# Fitting a minibinder's β-sheet to an acidic surface

The target is a secreted protein, and the site on it poses a mixed chemical problem. Loops rich in aspartate and glutamate lie beside leucines, a proline and a tyrosine. A binder has to cover the nonpolar groups without leaving the nearby carboxylates cut off from both water and hydrogen-bond partners.

Target sequence: MLIKTTAAWLFTLGLACTTLSACAAQALQPDQVKPQGLSREQAQQVLEVALKHEDYKLGKPGVFIDGDLADENGNPPHPGYFDFSLGYNDPKAGATEYWGLFSVSTTTGDVWEINSCKRLTGPELKQLQGRIMSRTGKSLGDEKVQREGLGCDEEP

Starting binder, a 74-residue minibinder: MKIDYTKPVQTLLLSVDEDRTAELQVAKNKKKPGAFRVLVVLRKDGVKITMIIDLDNPEEVEKLIERLKKIIEE

Here is the predicted structure of the unmutated complex.
Amino acid sequence: MLIKTTAAWLFTLGLACTTLSACAAQALQPDQVKPQGLSREQAQQVLEVALKHEDYKLGKPGVFIDGDLADENGNPPHPGYFDFSLGYNDPKAGATEYWGLFSVSTTTGDVWEINSCKRLTGPELKQLQGRIMSRTGKSLGDEKVQREGLGCDEEP
Amino acid sequence: MKIDYTKPVQTLLLSVDEDRTAELQVAKNKKKPGAFRVLVVLRKDGVKITMIIDLDNPEEVEKLIERLKKIIEE
Repeated sequence: MLIKTTAAWLFTLGLACTTLSACAAQALQPDQVKPQGLSREQAQQVLEVALKHEDYKLGKPGVFIDGDLADENGNPPHPGYFDFSLGYNDPKAGATEYWGLFSVSTTTGDVWEINSCKRLTGPELKQLQGRIMSRTGKSLGDEKVQREGLGCDEEP
Repeated sequence: MKIDYTKPVQTLLLSVDEDRTAELQVAKNKKKPGAFRVLVVLRKDGVKITMIIDLDNPEEVEKLIERLKKIIEE
């Protein structure tokens, strides 16, 4: 009874190549930031920097970041920000577990978890935000009105 | 399938079957007492739509739930 599951030749090669390509986008280079601000993909990179400092397990299978969020009219929910949900698809639970709802400023890289109203920090994030603001010419003070639209208390 | 408006955050799943669902995460708005921020993940006809909806009171949350039930039941 020698049934070698040669079907076990498996998808390993394709998966490995995909994961290696994703690692090249971990750091936002200063010359990639446009004066008008971050793209959604760049804002997600900023968010990932902040989340790693907070010890979110981004590499865990089933964890995902969804940046295709809109209001009920299809518009950006918070002008001046890209919004992201962080979730975990637990196959045993049959439902998604949502770990947070995050807003990233397009011009400063300021990052908030907007359900708990926690501003994310960290030394790597602060350096990245400094590079972003140098390119956009905007400061945290310039976006006060937009930040109030998040519905969180502003920390001095 | 009942919202406990005393909880700061909670999740509700509306489901007809595996292909027609609406997930809601209902969070209290910390700056606006009585208001809510709702993340909606709607799945129907092989399409996923994710929305953030700010609502002013529990009645608007209940109306959203009823609207979503109708959408997934169609």

All structures and binding effects described here are computational predictions rather than laboratory measurements.

The binder meets the target with strands 2, 3 and 4 and the loop between strands 2 and 3. Strand 4 forms backbone hydrogen bonds with target A70. Each mutant is made from, and compared with, the best design so far, called the parent sequence. Mutations are always in the binder.

## The sheet and its adjoining loop

Once R43->M + T50->V + I52->V is made, the binder is predicted to grip the target far more loosely than the parent sequence does. In the parent, R43 on strand 3 only grazes target T96. On strand 4, T50 hydrogen-bonds to target D66, and I52 nestles against target L69, P77, D83 and L101. The valines remove a hydroxyl and shorten a well-surrounded side chain, but the mutant has no reliable docked structure, and no single mutation can be blamed.

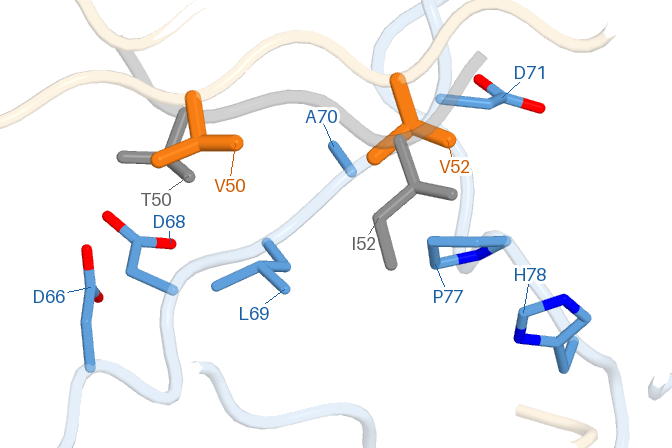
I52->V and T50->V overlaid on the parent's pose near target D66, L69 and P77, with old side chains gray, new ones orange and target residues blue. Throughout, dashed lines are the polar contacts of just the one model drawn; the text counts only contacts that most of the models share.

Relative to the parent sequence, Q25->G + K30->P + I53->V seems, in the model, to leave complex formation unaffected. Glycine on strand 2 gives up the hydrogen bond from Q25 to target N115. Proline in the loop still lies against target S116 and C117 but loses the lysine's bond to the S116 backbone. V53 on strand 4 hardly reaches target E72, while binder K31 trades target G151 for E154. These contacts may be minor, or the changes may offset one another. The parent stays.

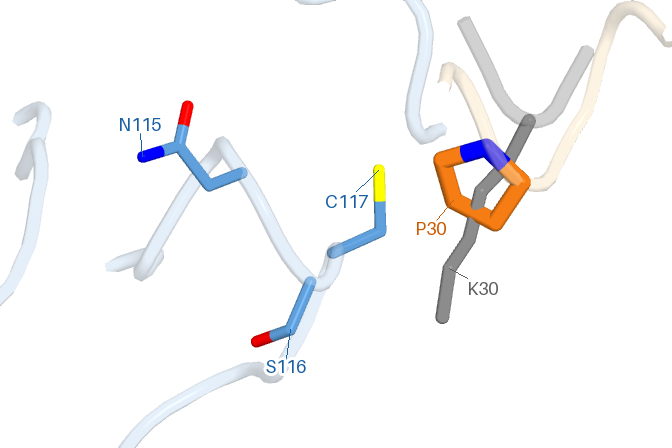
K30->P beside target N115, S116 and C117.

What M51->R does to predicted binding is weaken it severely. M51 on strand 4 only brushes target A70, D71 and E72. Arginine might look suited to these acidic neighbors, yet the model finds no convincing complex. The methionine's faint contacts do not explain this; one possibility is that it supports the strand or the binder's own fold.

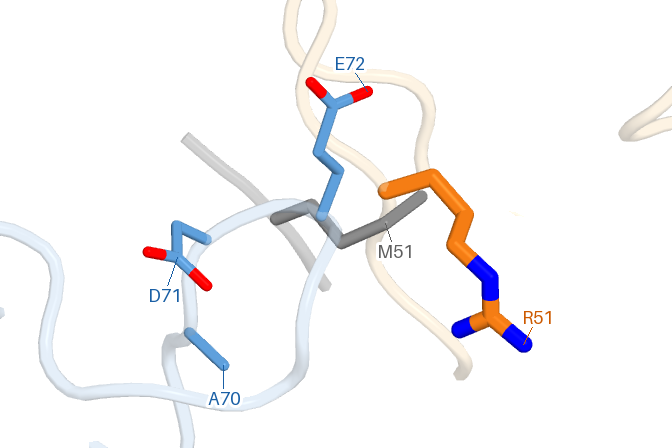
M51->R overlaid on the parent's pose beside target A70, D71 and E72.

E23->D + K31->R + I52->A renders the binder less sticky toward the target in the prediction. E23 on strand 2 hydrogen-bonds to target Y98 and the T96 backbone, which a shorter aspartate may struggle to reach. Alanine would leave much of the space around I52 empty, and arginine enlarges a loop residue resting on target G151, C152 and D153. With no dependable placement of the mutant, these remain untested explanations.

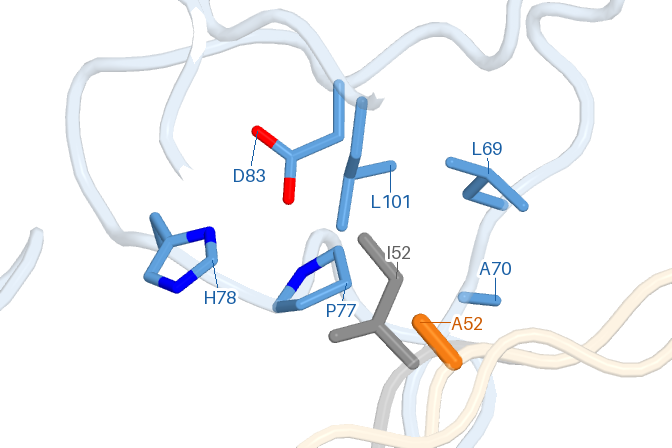
I52->A among target L69, P77, D83 and L101.

## Strand 4 and the polar anchors

With T50->I in place, the binder is expected to hold the target more tightly. Isoleucine gives up the hydrogen bond to target D66 and instead leans against both D66 and L69, keeping the backbone pairing with target A70. Elsewhere, binder K30 loses its bond to the target S116 backbone. Extra nonpolar contact and isoleucine's preference for strands may outweigh these losses. This mutant becomes the parent sequence.

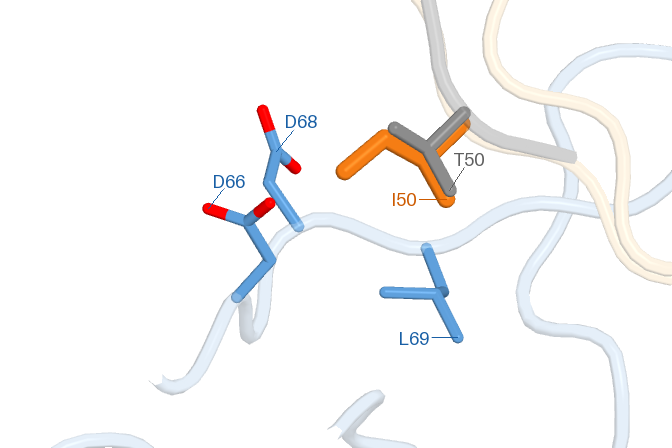
T50->I next to target D66, D68 and L69.

Compared with this parent, E23->Q + K30->E + R37->H is predicted to strongly disfavor complex formation. In the parent, R37 on strand 3 stretches along target L101 and I114 and hydrogen-bonds to the backbones of target I114 and L150. Histidine has neither that reach nor a dependable positive charge. Glutamine neutralizes E23, the partner of target T96 and Y98, and glutamate reverses the charge beside target S116. No trustworthy complex emerges, and any of these could contribute.

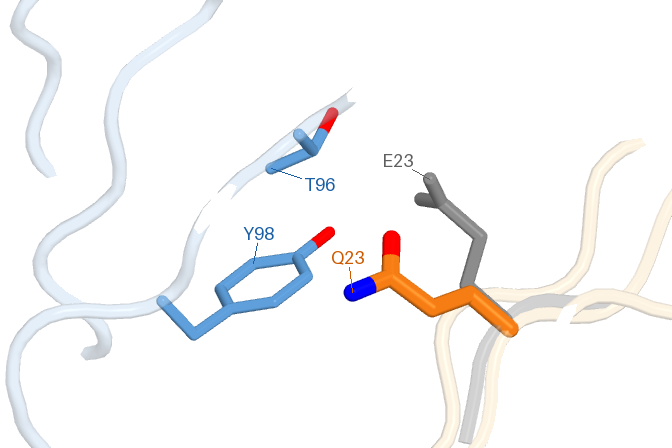
E23->Q overlaid on the parent's pose near target T96 and Y98.

The computed effect of I50->S is to strengthen binding. Serine restores a hydrogen bond to target D66 and retains the backbone pairing with target A70, although it no longer touches target L69 and binder V41 loses contact with target Y98. Serine may offer a hydroxyl without the crowding of threonine's methyl group. Still, both a larger nonpolar residue and a smaller polar one outdo threonine, an order the contacts alone do not explain. S50 is carried forward.

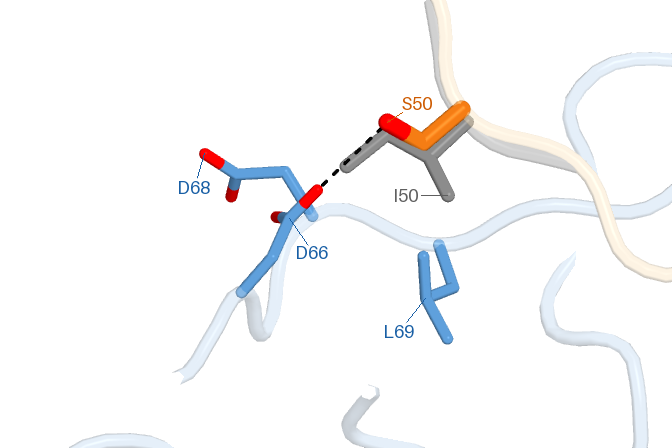
I50->S next to target D66, D68 and L69.

In the model, E23->K + R37->V + I52->L makes the binder much less sticky, with no credible bound arrangement. Lysine cannot accept the hydrogen bonds that E23 can from target T96 and Y98. Valine cannot donate the ones R37 makes to the target backbone. Leucine keeps the volume of I52 but branches differently against target L69 and P77. Because they come together, the cost of each is unknown.

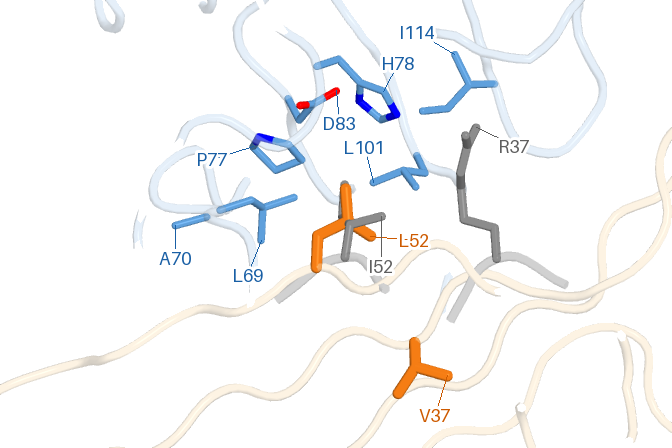
I52->L and R37->V near target L69, P77, L101 and I114.

## Around target E72 and the cysteine-bearing loops

Once E23->M + K31->M + R67->H is made, the predicted grip is far looser. M23 still touches target T96 and Y98 but no longer hydrogen-bonds to them. M31 lies against target G151, C152 and D153, whereas the parent's lysine rests on target C117. On helix 1, histidine loses the salt bridge from R67 to target E72, and binder I53 also slips away from E72. The new nonpolar contacts apparently fail to compensate for the lost polar ones.

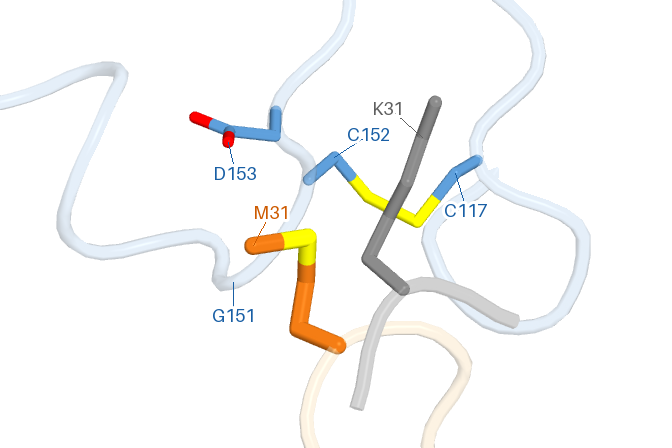
K31->M beside target C117, G151, C152 and D153.

M51->R, now tried in the parent carrying S50, again seems to weigh heavily against complex formation in the model. As before, methionine only skims target A70, D71 and E72, and the arginine mutant cannot be placed reliably. The same result on two backgrounds suggests that nearby acids are not reason enough to introduce a positive charge.

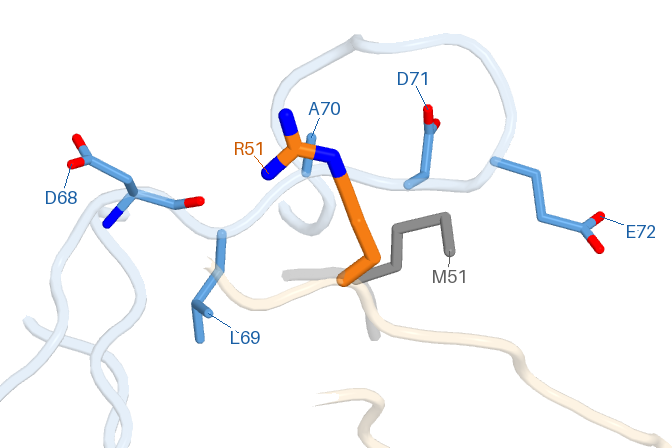
M51->R overlaid on the parent's pose along target D68 to E72.

What K30->P + P33->K + K63->E does to predicted binding is strengthen it. P30 touches target C117 as well as S116, the lysine's contact in this parent. K33, in the same loop, comes just within reach of target E155, while position 63 on helix 1 has no lasting target contact either way. Proline may steady the loop and lysine may add a weak attraction. However, K30->P also appeared in a neutral mutant, so it cannot take the credit alone. All three mutations are kept.

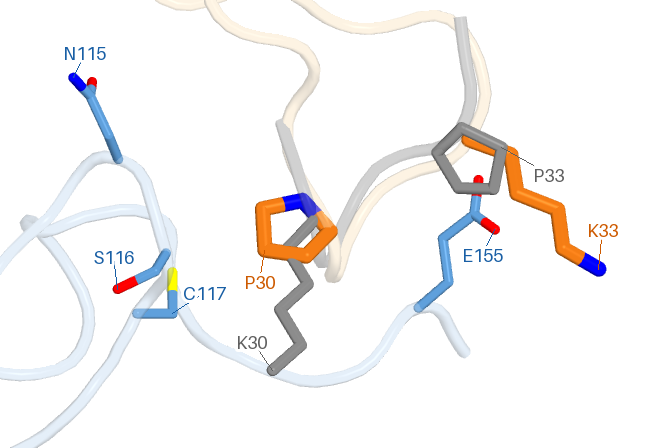
K30->P and P33->K near target S116, C117 and E155.

## The patch around target Y98 and L101

L39->R + I52->R + I53->H leaves the binder far less sticky in the prediction. L39 on strand 3 covers target Y98 and L101, I52 shares L101, and I53 rests against target E72. The model cannot dock the mutant with any certainty. Placing long, charged side chains on this largely nonpolar patch plausibly costs both fit and hydration, even with target D83 close by.

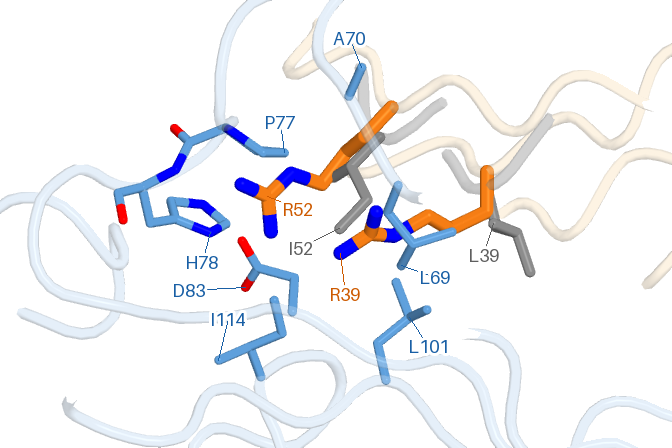
I52->R and L39->R overlaid on the parent's pose near target L69, D83 and L101.

With V9->E + Q25->A + N57->S, the binder is expected to grip more tightly. In the parent, Q25 hydrogen-bonds to target N115 and the Y98 backbone; alanine simply sits against Y98. E9 on strand 1 gains a glancing contact with target N115, and loop position 57 makes no steady contact before or after. Together with the neutral mutant containing G25, this suggests that the glutamine's bonds are dispensable, though it does not isolate the source of the gain. This mutant is the new parent sequence.

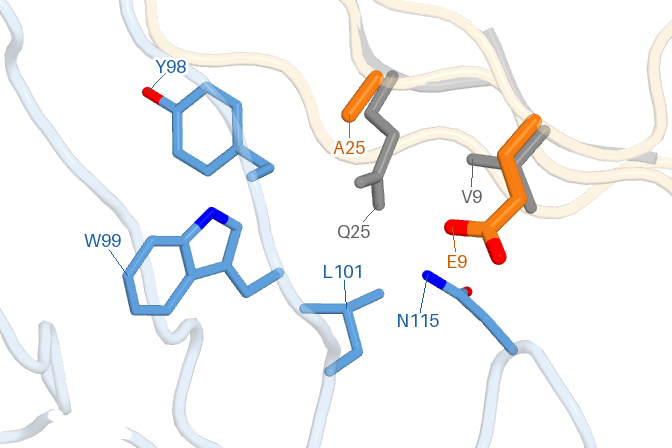
Q25->A and V9->E near target Y98, L101 and N115.

Relative to that parent, A27->Y + V41->T + S50->T is computed to sharply disfavor the complex, and no well-defined binding mode is found. A27 on strand 2 sits against target N115, where a tyrosine ring may not fit. Threonine at position 41 on strand 3 puts a hydroxyl where valine meets target Y98. T50 could still bond to target D66, but it restores a residue already outdone at that position.

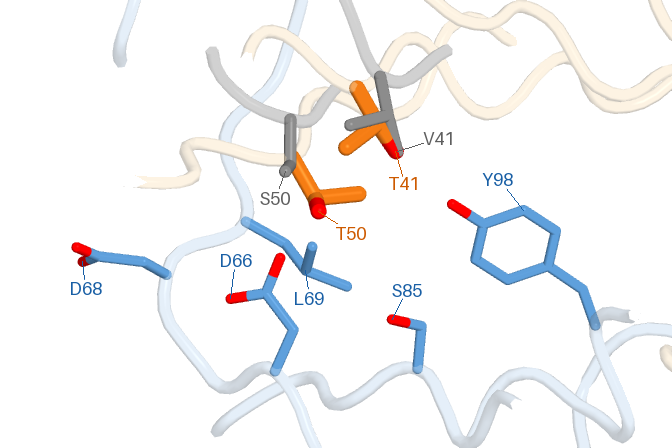
S50->T and V41->T overlaid on the parent's pose near target D66, L69 and Y98.

The modelled effect of L13->A + A27->S + R37->L is a large weakening of binding, again without a reliable complex. L13 on strand 1 has no steady target contact, so shrinking it would probably act through the binder's fold. Serine adds polarity against target N115. Leucine might cover target L101 and I114, but its side chain cannot replace the bonds from R37 to the target backbone. Every mutant lacking R37 fares badly, though each carries other mutations too.

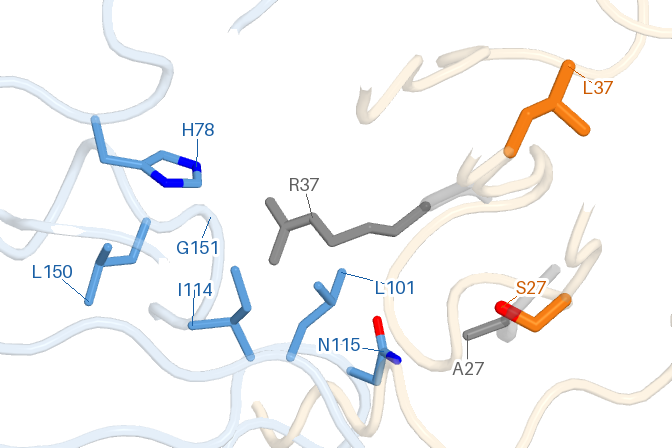
R37->L and A27->S overlaid on the parent's pose near target I114, N115 and L150.

## Target D66 and the binder's loop

L13->V + K48->E + S50->A is predicted to make the binder no more or less sticky. On strand 4, E48 replaces a salt bridge to target D66 with a nearby like charge, and A50 drops the hydrogen bond to D66. Binder E23 also loses a bond to target T96. V13 stays clear of the target, and the backbone pairing with target A70 survives. The contacts would suggest a penalty, so the side-chain bonds to D66 may contribute little, perhaps because water competes for them. The parent stays.

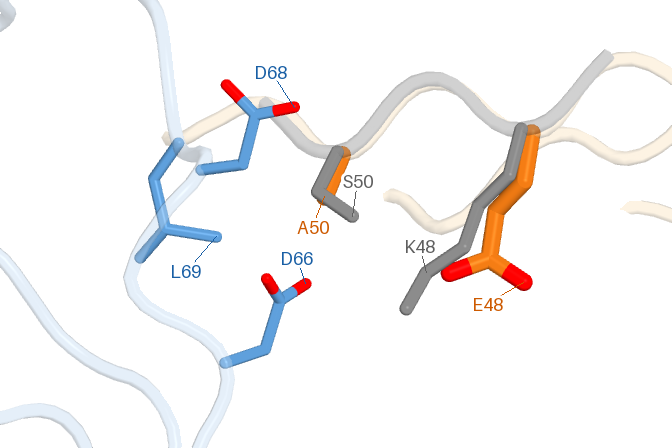
S50->A and K48->E beside target D66, D68 and L69.

Once K31->N is made, the binder is expected to grip about as tightly as before. Lysine rests on target C117 and C152. Asparagine instead hydrogen-bonds to the target C152 backbone, touches target E154 and pairs backbone to backbone with target E155. One set of loop contacts appears to substitute for another, so the positive charge seems unnecessary here. K31 is retained.

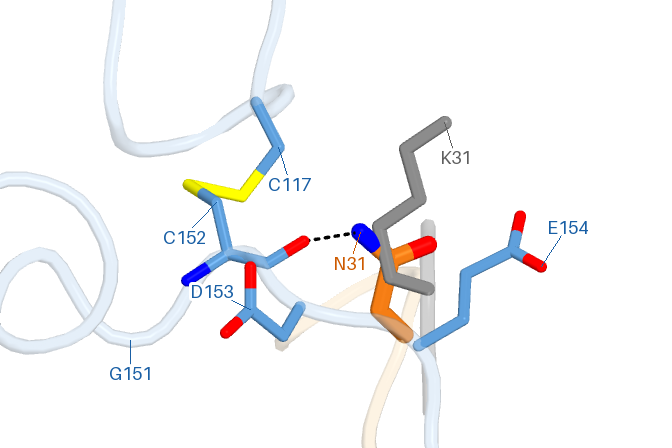
K31->N beside target C117 and G151 to E154.

## Contacts with target L69 and C152

By itself, I52->Y is predicted to strongly disfavor complex formation, and the model settles on no dependable structure. Isoleucine fits among target L69, P77, D83 and L101 while its backbone pairs with target A70. A tyrosine ring is probably too large for that space and could push the paired backbones apart.

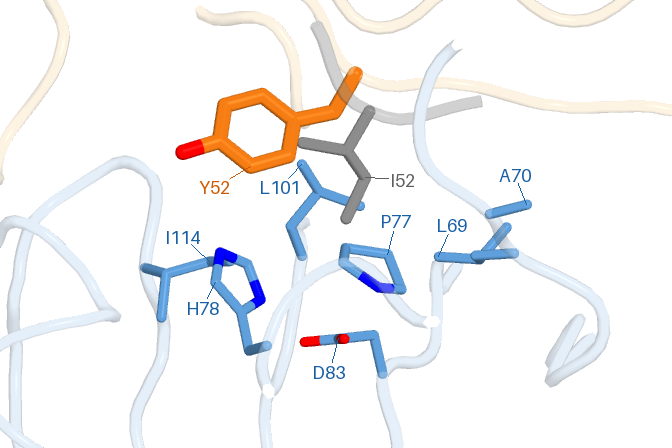
I52->Y overlaid on the parent's pose among target L69, P77, D83 and L101.

What K31->I does to computed binding is weaken it greatly. The binder adopts a different pose: I31 leaves the lysine's partners, target C117 and C152, for target Y56, V63, L86, Y88 and W99, with a backbone bond to target K57. Since asparagine is tolerated, lost charge is an unlikely explanation. A branched, nonpolar residue may suit the original loop contact poorly and draw the binder toward another greasy patch.

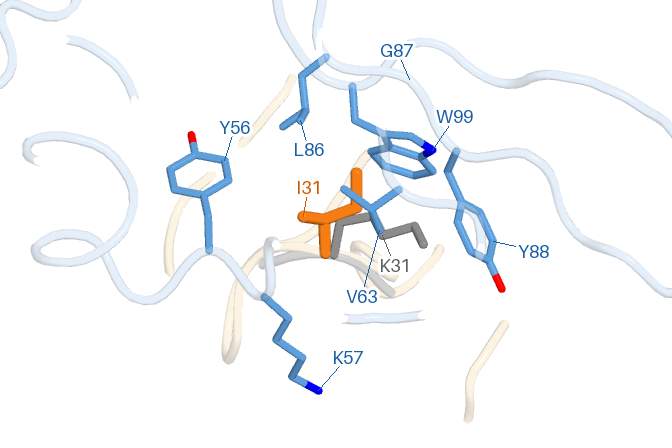
K31->I near target Y56, V63, L86, Y88 and W99, with the parent binder overlaid on the mutant's pose.

## The resulting interface

The best design overall is the parent sequence established by V9->E + Q25->A + N57->S. It also carries K30->P + P33->K + T50->S + K63->E. Its predicted binding is far better than the starting binder's, and its interface is modelled with confidence.

Final binder: MKIDYTKPEQTLLLSVDEDRTAELAVAKNPKKKGAFRVLVVLRKDGVKISMIIDLDSPEEVEELIERLKKIIEE

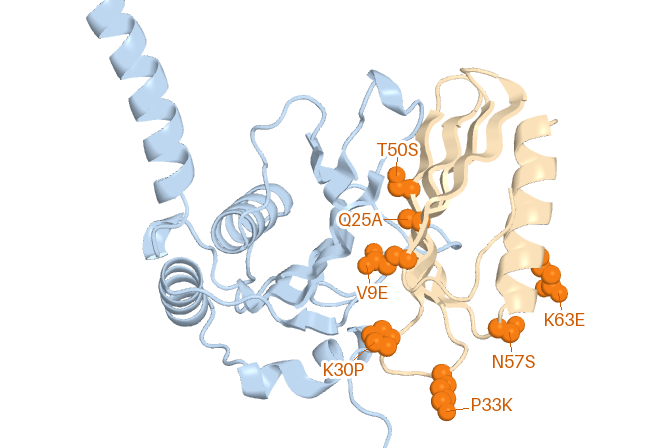
The final complex, with the target pale blue, the binder pale orange and side chains that differ from the start shown as orange spheres.

## What this target asks of a binder

The predictions favor an intact strand 4, with binder positions 50 and 52 paired to the backbone of target A70. Isoleucine suits position 52, and every mutant that replaces it does worse, although only tyrosine is tested alone. At position 50, serine beats isoleucine, which beats threonine; the side-chain bonds from positions 48 and 50 to target D66 appear negotiable.

Across the rest of the sheet, the favored designs keep nonpolar L39 and V41 against target Y98, with small residues at binder positions 25 and 27. They also keep the carboxylate of E23 for target T96 and Y98, and the long reach of R37 for the backbones of target I114 and L150. These preferences rest on combined mutations and are less certain. In the binder's loop, proline is accommodated at position 30, and lysine or asparagine at 31.

The clearest things to avoid, according to the predictions, are arginine at binder position 51, tyrosine at 52 and isoleucine at 31. Despite the site's many acids, the modelled results favor close fit and preserved backbone hydrogen bonds over simply adding positive charge.